# Side-chain swaps in a minibinder against a polyisoprenoid-binding protein

The target is a polyisoprenoid-binding protein from an Acidobacteriota bacterium.

Target sequence: MKYNLDMEHTAITFKVRHFFSKVPGRFSKFSGTLMIDEENFANSSVKVEIESASIDTNDEARDRHLRSDAFFDVENHPAITFDSTGIRLQGDTKLFIDGNLTIRGVTKAVTLEGEILGFGKMYGVRRGAFEASVTINRKDFNVSWNDVIEGGGFVLGNDVEITLNLEAKKAKS

Starting binder: SGNIDDLSPEYRKFAYMIRDQMIKDMAEIVKLLNKLKEKGEMSKEELKLFIDYTGKFSWYADDFYAVLQMQ

All structures and changes in binding described here are computed predictions, not experimental observations.

## 1. Mutant D52E

The D52E mutant is predicted to perform better against the target than the starting design. In binder helix 2, Asp52 only grazes target His65, whereas the longer Glu52 also brushes target Trp145. The extra reach may help, although both contacts are faint. This mutant becomes the current lead.

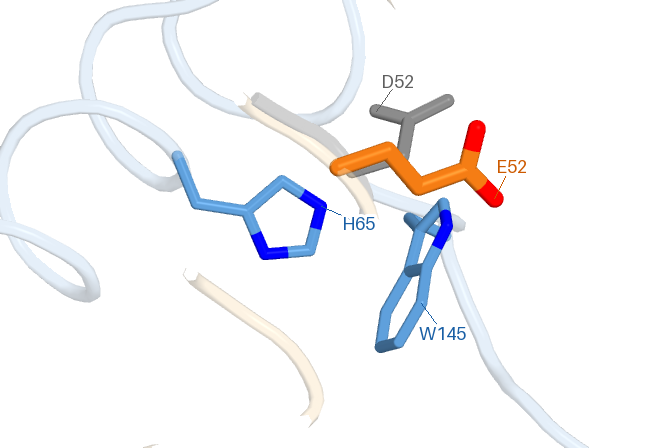
The D52E swap near target His65 and Trp145, with the old side chain gray, the new one orange and target residues blue. The close-ups each come from a single predicted structure, whose polar contacts are dashed; only those that persist from model to model count as bonds in the text.

## 2. Mutant I18T, D63F

With I18T and D63F, the binder is predicted to engage the target far less strongly than the current lead. In helix 1, Ile18 packs against target Phe19 and Phe20; in helix 2, Asp63 hydrogen-bonds to target His18, Ser21 and nearby backbone. The mutant has no reliable pose. Phenylalanine cannot make those bonds and threonine offers less hydrophobic surface, but their effects cannot be separated.

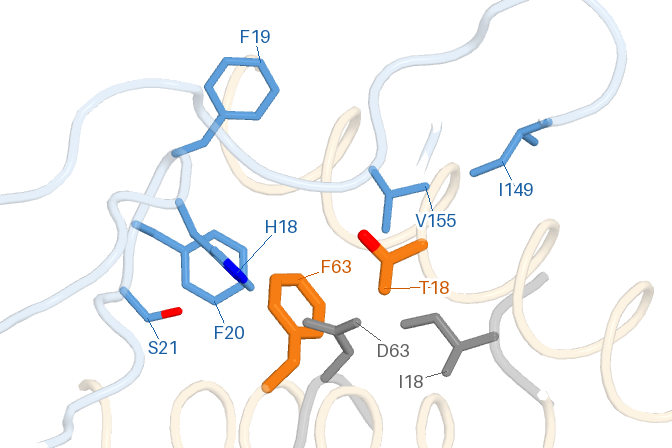
The D63F and I18T swaps with target His18, Phe19, Phe20 and Ser21.

## 3. Mutant W59K

Once W59K is introduced, binding is expected to fall sharply. Trp59, in helix 2, nestles among target Val16, His18, Val23, Arg62, Leu66 and Leu156 and hydrogen-bonds to target His65. The lysine mutant cannot be placed with confidence. A flexible, charged chain is probably a poor substitute for a broad ring in this largely hydrophobic pocket.

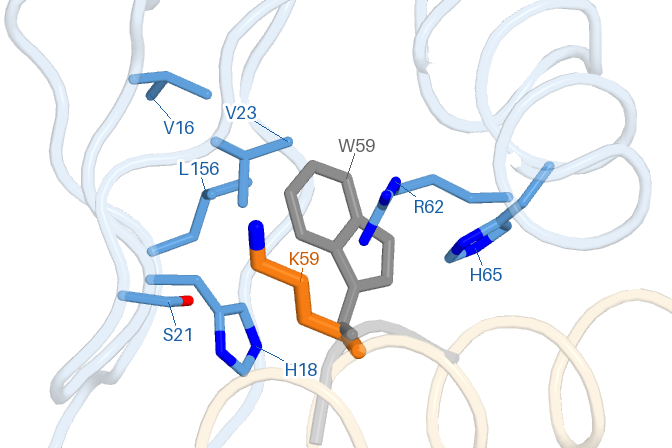
The W59K mutant laid onto the earlier pose, with target Val16, His18, Val23, Arg62, His65 and Leu156.

## 4. Mutant W59F, D62S

With W59F and D62S in place, the binder plausibly binds less well in the model. Phe59 retains target His18, Val23 and Arg62 but loses Val16, Leu66, Leu156 and the bond to His65. Further along helix 2, Ser62 replaces the salt bridge from Asp62 to target Arg62 with a hydrogen bond. Either the emptier pocket or the lost charge could be responsible.

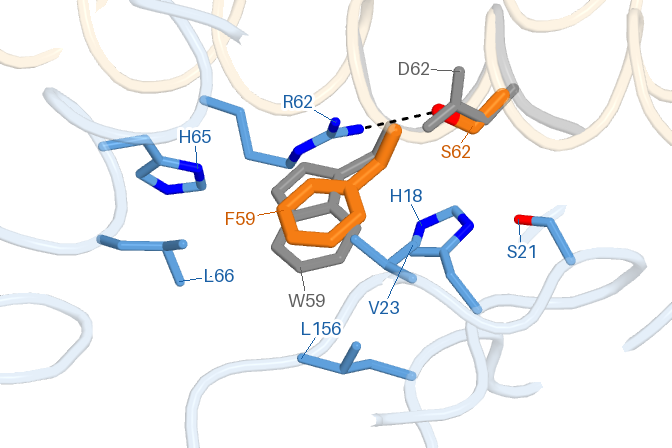
The W59F and D62S swaps with target His18, Val23, Arg62, Leu66 and Leu156.

## 5. Mutant D63T

Predicted affinity following D63T is much lower. Thr63 still hydrogen-bonds to target His18, but loses the bonds Asp63 makes to the target's Ser21 side chain and Phe20 and Ser21 backbone. Binder Ile18 and Ala66 also slip off Phe20. A short, neutral side chain appears unable to hold this loop as a carboxylate does.

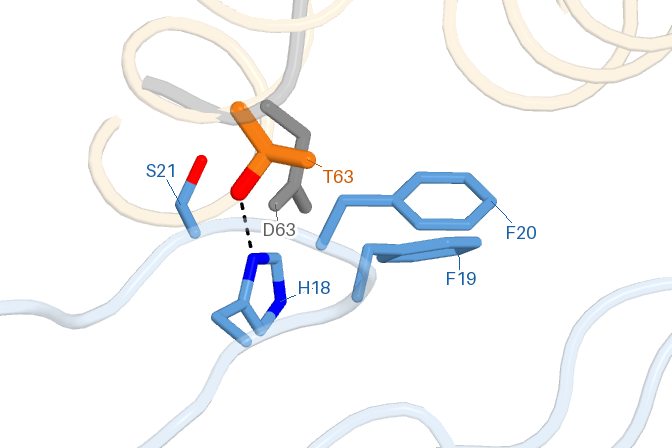
The D63T swap beside target His18, Phe19, Phe20 and Ser21.

## 6. Mutant Y60Q

The Y60Q mutant is predicted to perform worse than the current lead. Gln60, in helix 2, preserves the tyrosine's hydrogen bond to target Asp147 but gives up its packing on target His18 and Val155. This suggests that the ring matters in its own right.

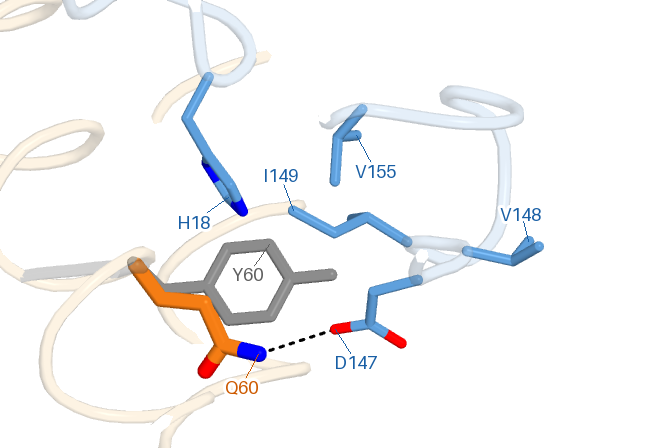
The Y60Q swap with target His18, Asp147 and Val155.

## 7. Mutant D62E

The D62E mutant engages the target far less strongly in the prediction. Glu62 keeps the charge of Asp62 yet loses the salt bridge, merely skimming target Arg62 and Val23. Neighbouring binder Asp63 also loses its bonds to the target backbone. The longer side chain seems to disturb a closely fitted polar arrangement.

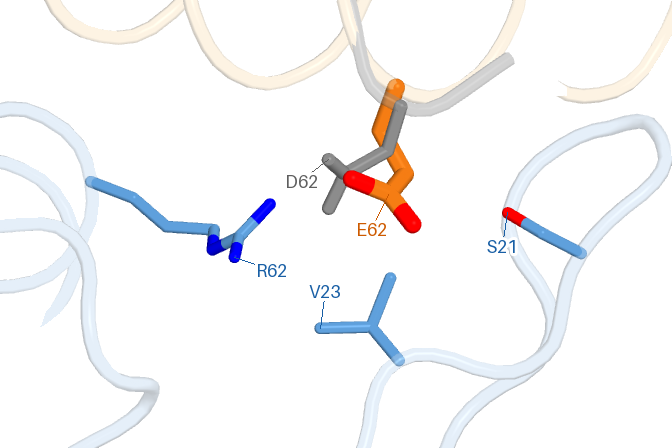
The D62E swap near target Ser21, Val23 and Arg62.

## 8. Mutant F14I, E28M

With F14I and E28M together, binding is expected to increase. In helix 1 of the current lead, Phe14 rests on target Phe20, while Ile14 reaches both Phe19 and Phe20. Binder Asp63 gains packing on Phe20, though binder Ile18 loses it. Neither glutamate nor methionine at position 28 touches the target steadily. This comparison cannot divide the credit, and both swaps enter the current lead.

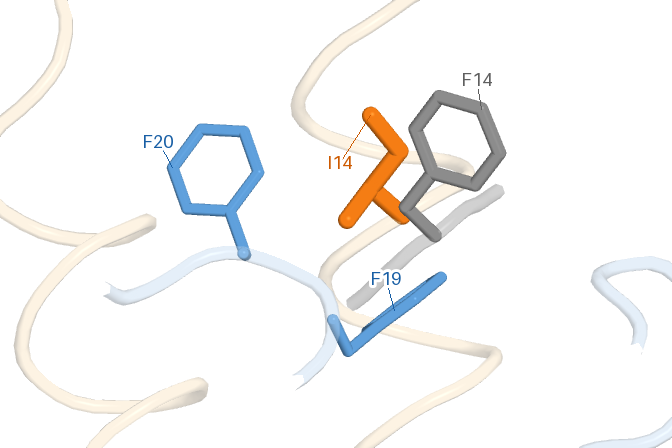
The F14I swap beside target Phe19 and Phe20.

## 9. Mutant Q21F

With Q21F in place, modelled binding is weaker. Like Gln21, the new phenylalanine in helix 1 packs on target Ile149, and it adds target Phe19. However, binder Met17 loses target Ile149 and Gly151, so the ring may gain its contact at a neighbour's expense.

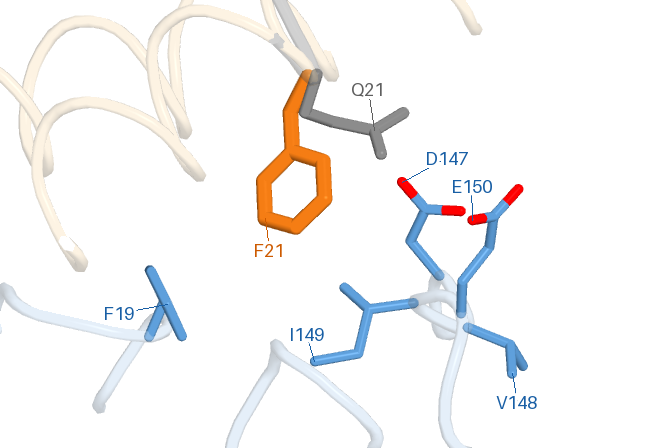
The Q21F swap with target Phe19, Ile149 and Glu150.

## 10. Mutant I14F

Predicted affinity following I14F is lower. Restoring phenylalanine keeps the contact with target Phe20 but forfeits Phe19, and binder Asp63 no longer packs on Phe20. Because Met28 remains, this mutant isolates position 14, where the compact, branched isoleucine appears to fit better.

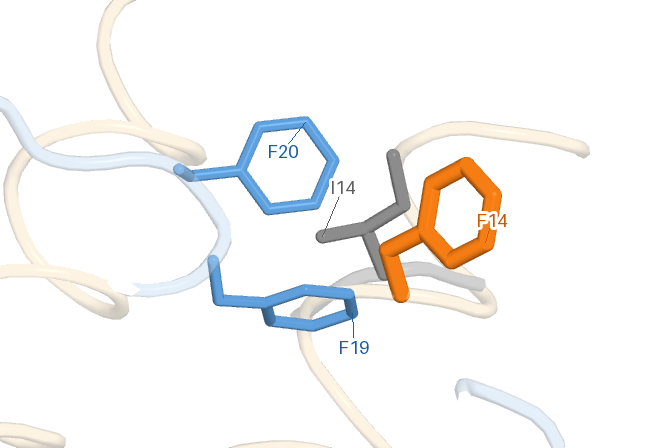
The I14F swap beside target Phe19 and Phe20.

## 11. Mutant Q21M, W59Y

The mutant carrying Q21M and W59Y is predicted to perform far worse than the current lead. Binder Gln21 ordinarily rests on target Ile149 and Trp59 fills the hydrophobic pocket, but the mutant yields no dependable pose. Tyrosine's smaller ring and polar hydroxyl may suit that pocket poorly, although Met21 could also contribute.

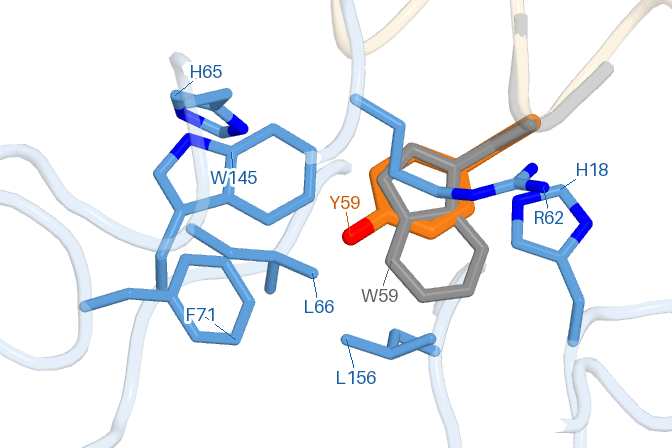
The W59Y swap with target His18, Arg62, His65, Leu66 and Leu156.

## 12. Mutant I14D

The I14D mutant is predicted to engage the target less strongly. Asp14 keeps the isoleucine's contact with target Phe19 but loses Phe20, and it brings a charge to an aromatic surface. Together with I14F, this suggests that the position favors a hydrophobic side chain touching both rings.

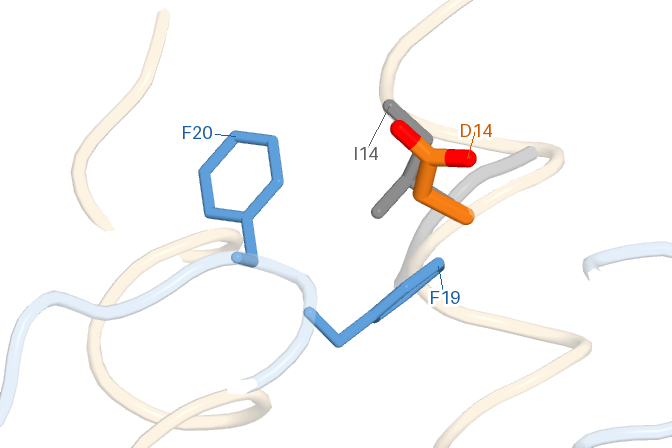
The I14D swap beside target Phe19 and Phe20.

## 13. Mutant M17F, E52R

Once M17F and E52R are introduced, binding is expected to drop steeply. In helix 1, Phe17 keeps the methionine's contacts with target Phe19 and Ile149 but trades Gly151 for Phe154, and the salt bridge from binder Lys24 to target Glu150 disappears. Arg52 scarcely reaches target His65, whereas Glu52 in the current lead packs on His65 and Trp145. The added bulk, the reversed charge or both may be at fault.

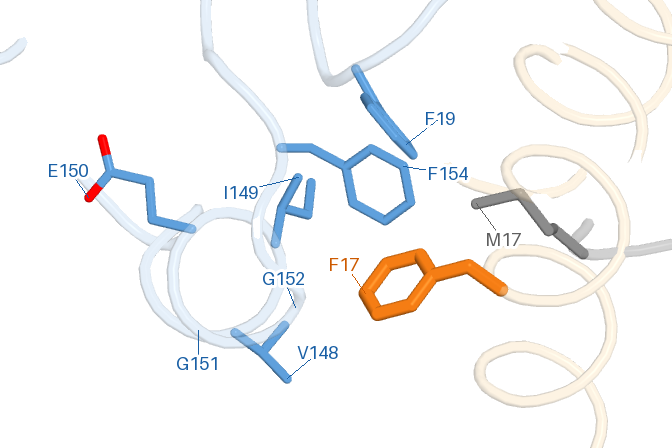
The M17F swap with target Phe19, Ile149, Gly151 and Phe154.

## 14. Mutant Y65R

With Y65R in place, the binder plausibly binds better, according to the model. Neither tyrosine nor arginine at this helix 2 position makes lasting contact with the target, so the contacts do not explain the gain. The swap is kept in the current lead.

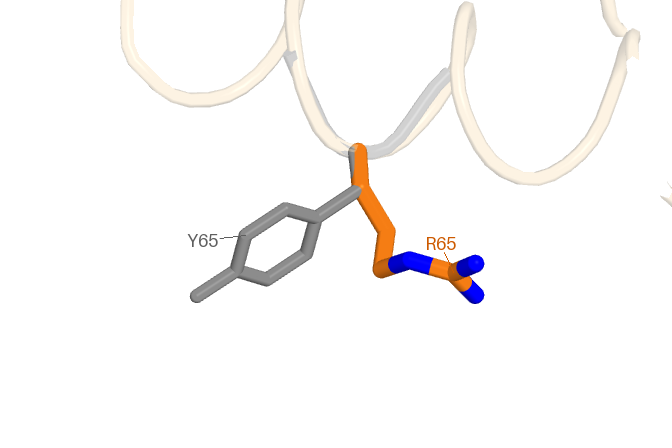
The Y65R swap, with no target residue close enough to be drawn.

## 15. Mutant D63N

Predicted affinity following D63N is much lower. Asn63 hydrogen-bonds to target His18 and to the backbone of His18 and Phe20, but loses the aspartate's bonds to Ser21. Binder Glu52 also leaves target His65 and Trp145. Since asparagine nearly matches aspartate in shape, the charged carboxylate probably matters, consistent with D63T.

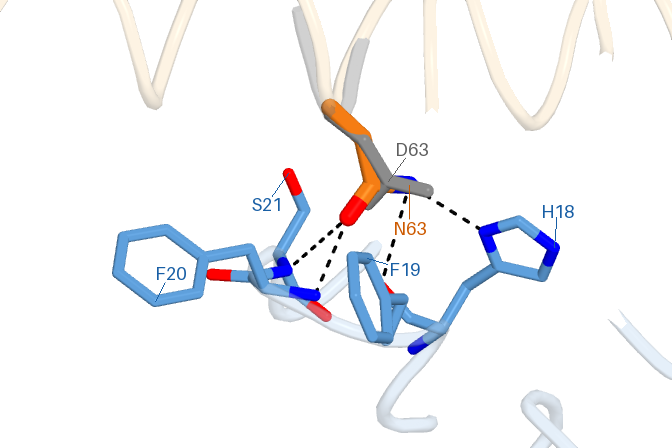
The D63N swap beside target His18, Phe19, Phe20 and Ser21.

## 16. Mutant V67L

The V67L mutant is predicted to perform far worse than the current lead. Leu67, late in helix 2, packs on target Phe20 as valine does, but binder Asp63 loses its packing on that ring. Crowding is possible, although such modest changes hardly explain so large a loss.

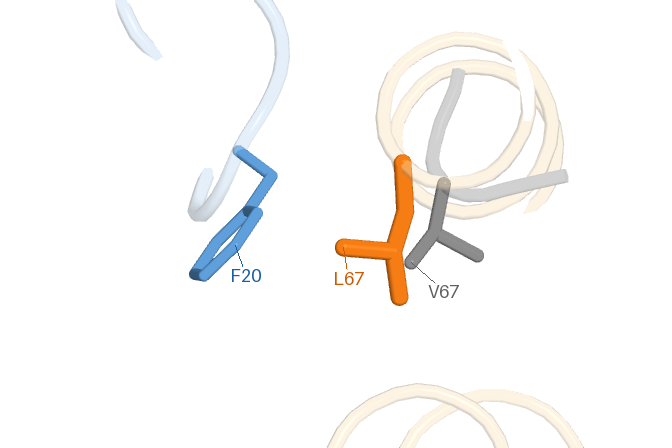
The V67L swap beside target Phe20.

## The final design and what the target favors

The best design carries D52E, F14I, E28M and Y65R. It is predicted to bind far better than the starting design, with a confidently modelled interface.

Final binder: SGNIDDLSPEYRKIAYMIRDQMIKDMAMIVKLLNKLKEKGEMSKEELKLFIEYTGKFSWYADDFRAVLQMQ

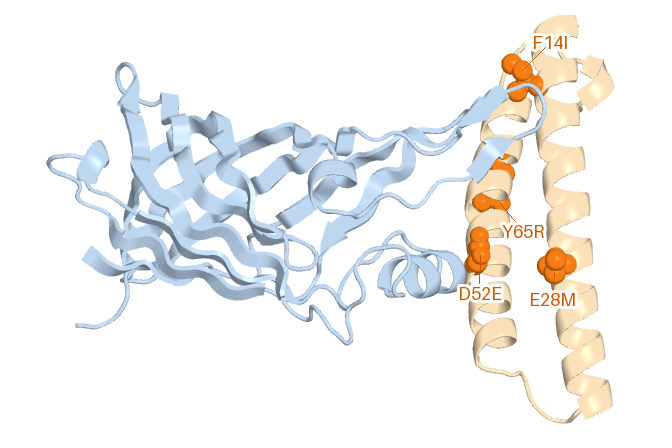
The whole final complex, with the target pale blue, the binder pale orange and side chains that differ from the start as orange spheres.

The predictions favor a binder anchored by helix 2. Trp59 fills the pocket lined by target Val16, His18, Val23, Arg62 and Leu156, and every mutant replacing it fares worse, though only lysine is tested alone. Tyr60 supplies both aromatic packing and a hydrogen bond to target Asp147. Short acidic side chains suit positions 62 and 63, the first pairing with target Arg62 and the second bonding to target His18, Ser21 and the loop backbone.

Around target Phe19 and Phe20, the predictions favor compact hydrophobic residues, notably binder Ile14 and Val67. Glutamate is preferred to aspartate at binder position 52, beside target His65 and Trp145. Binder Lys24, Lys48 and Lys56 form salt bridges with target Glu150, Asp69 and Asp147, respectively, but remain untested. Arg65 is favored for reasons unknown, and no separate benefit is established for Met28.

The predictions argue against charge at binder positions 14 and 59, phenylalanine at 14 or 21, and loss of the ring at 60. They also warn against seemingly conservative swaps at this interface: lengthening Asp62, neutralizing Asp63 and enlarging Val67 each carry a large predicted cost.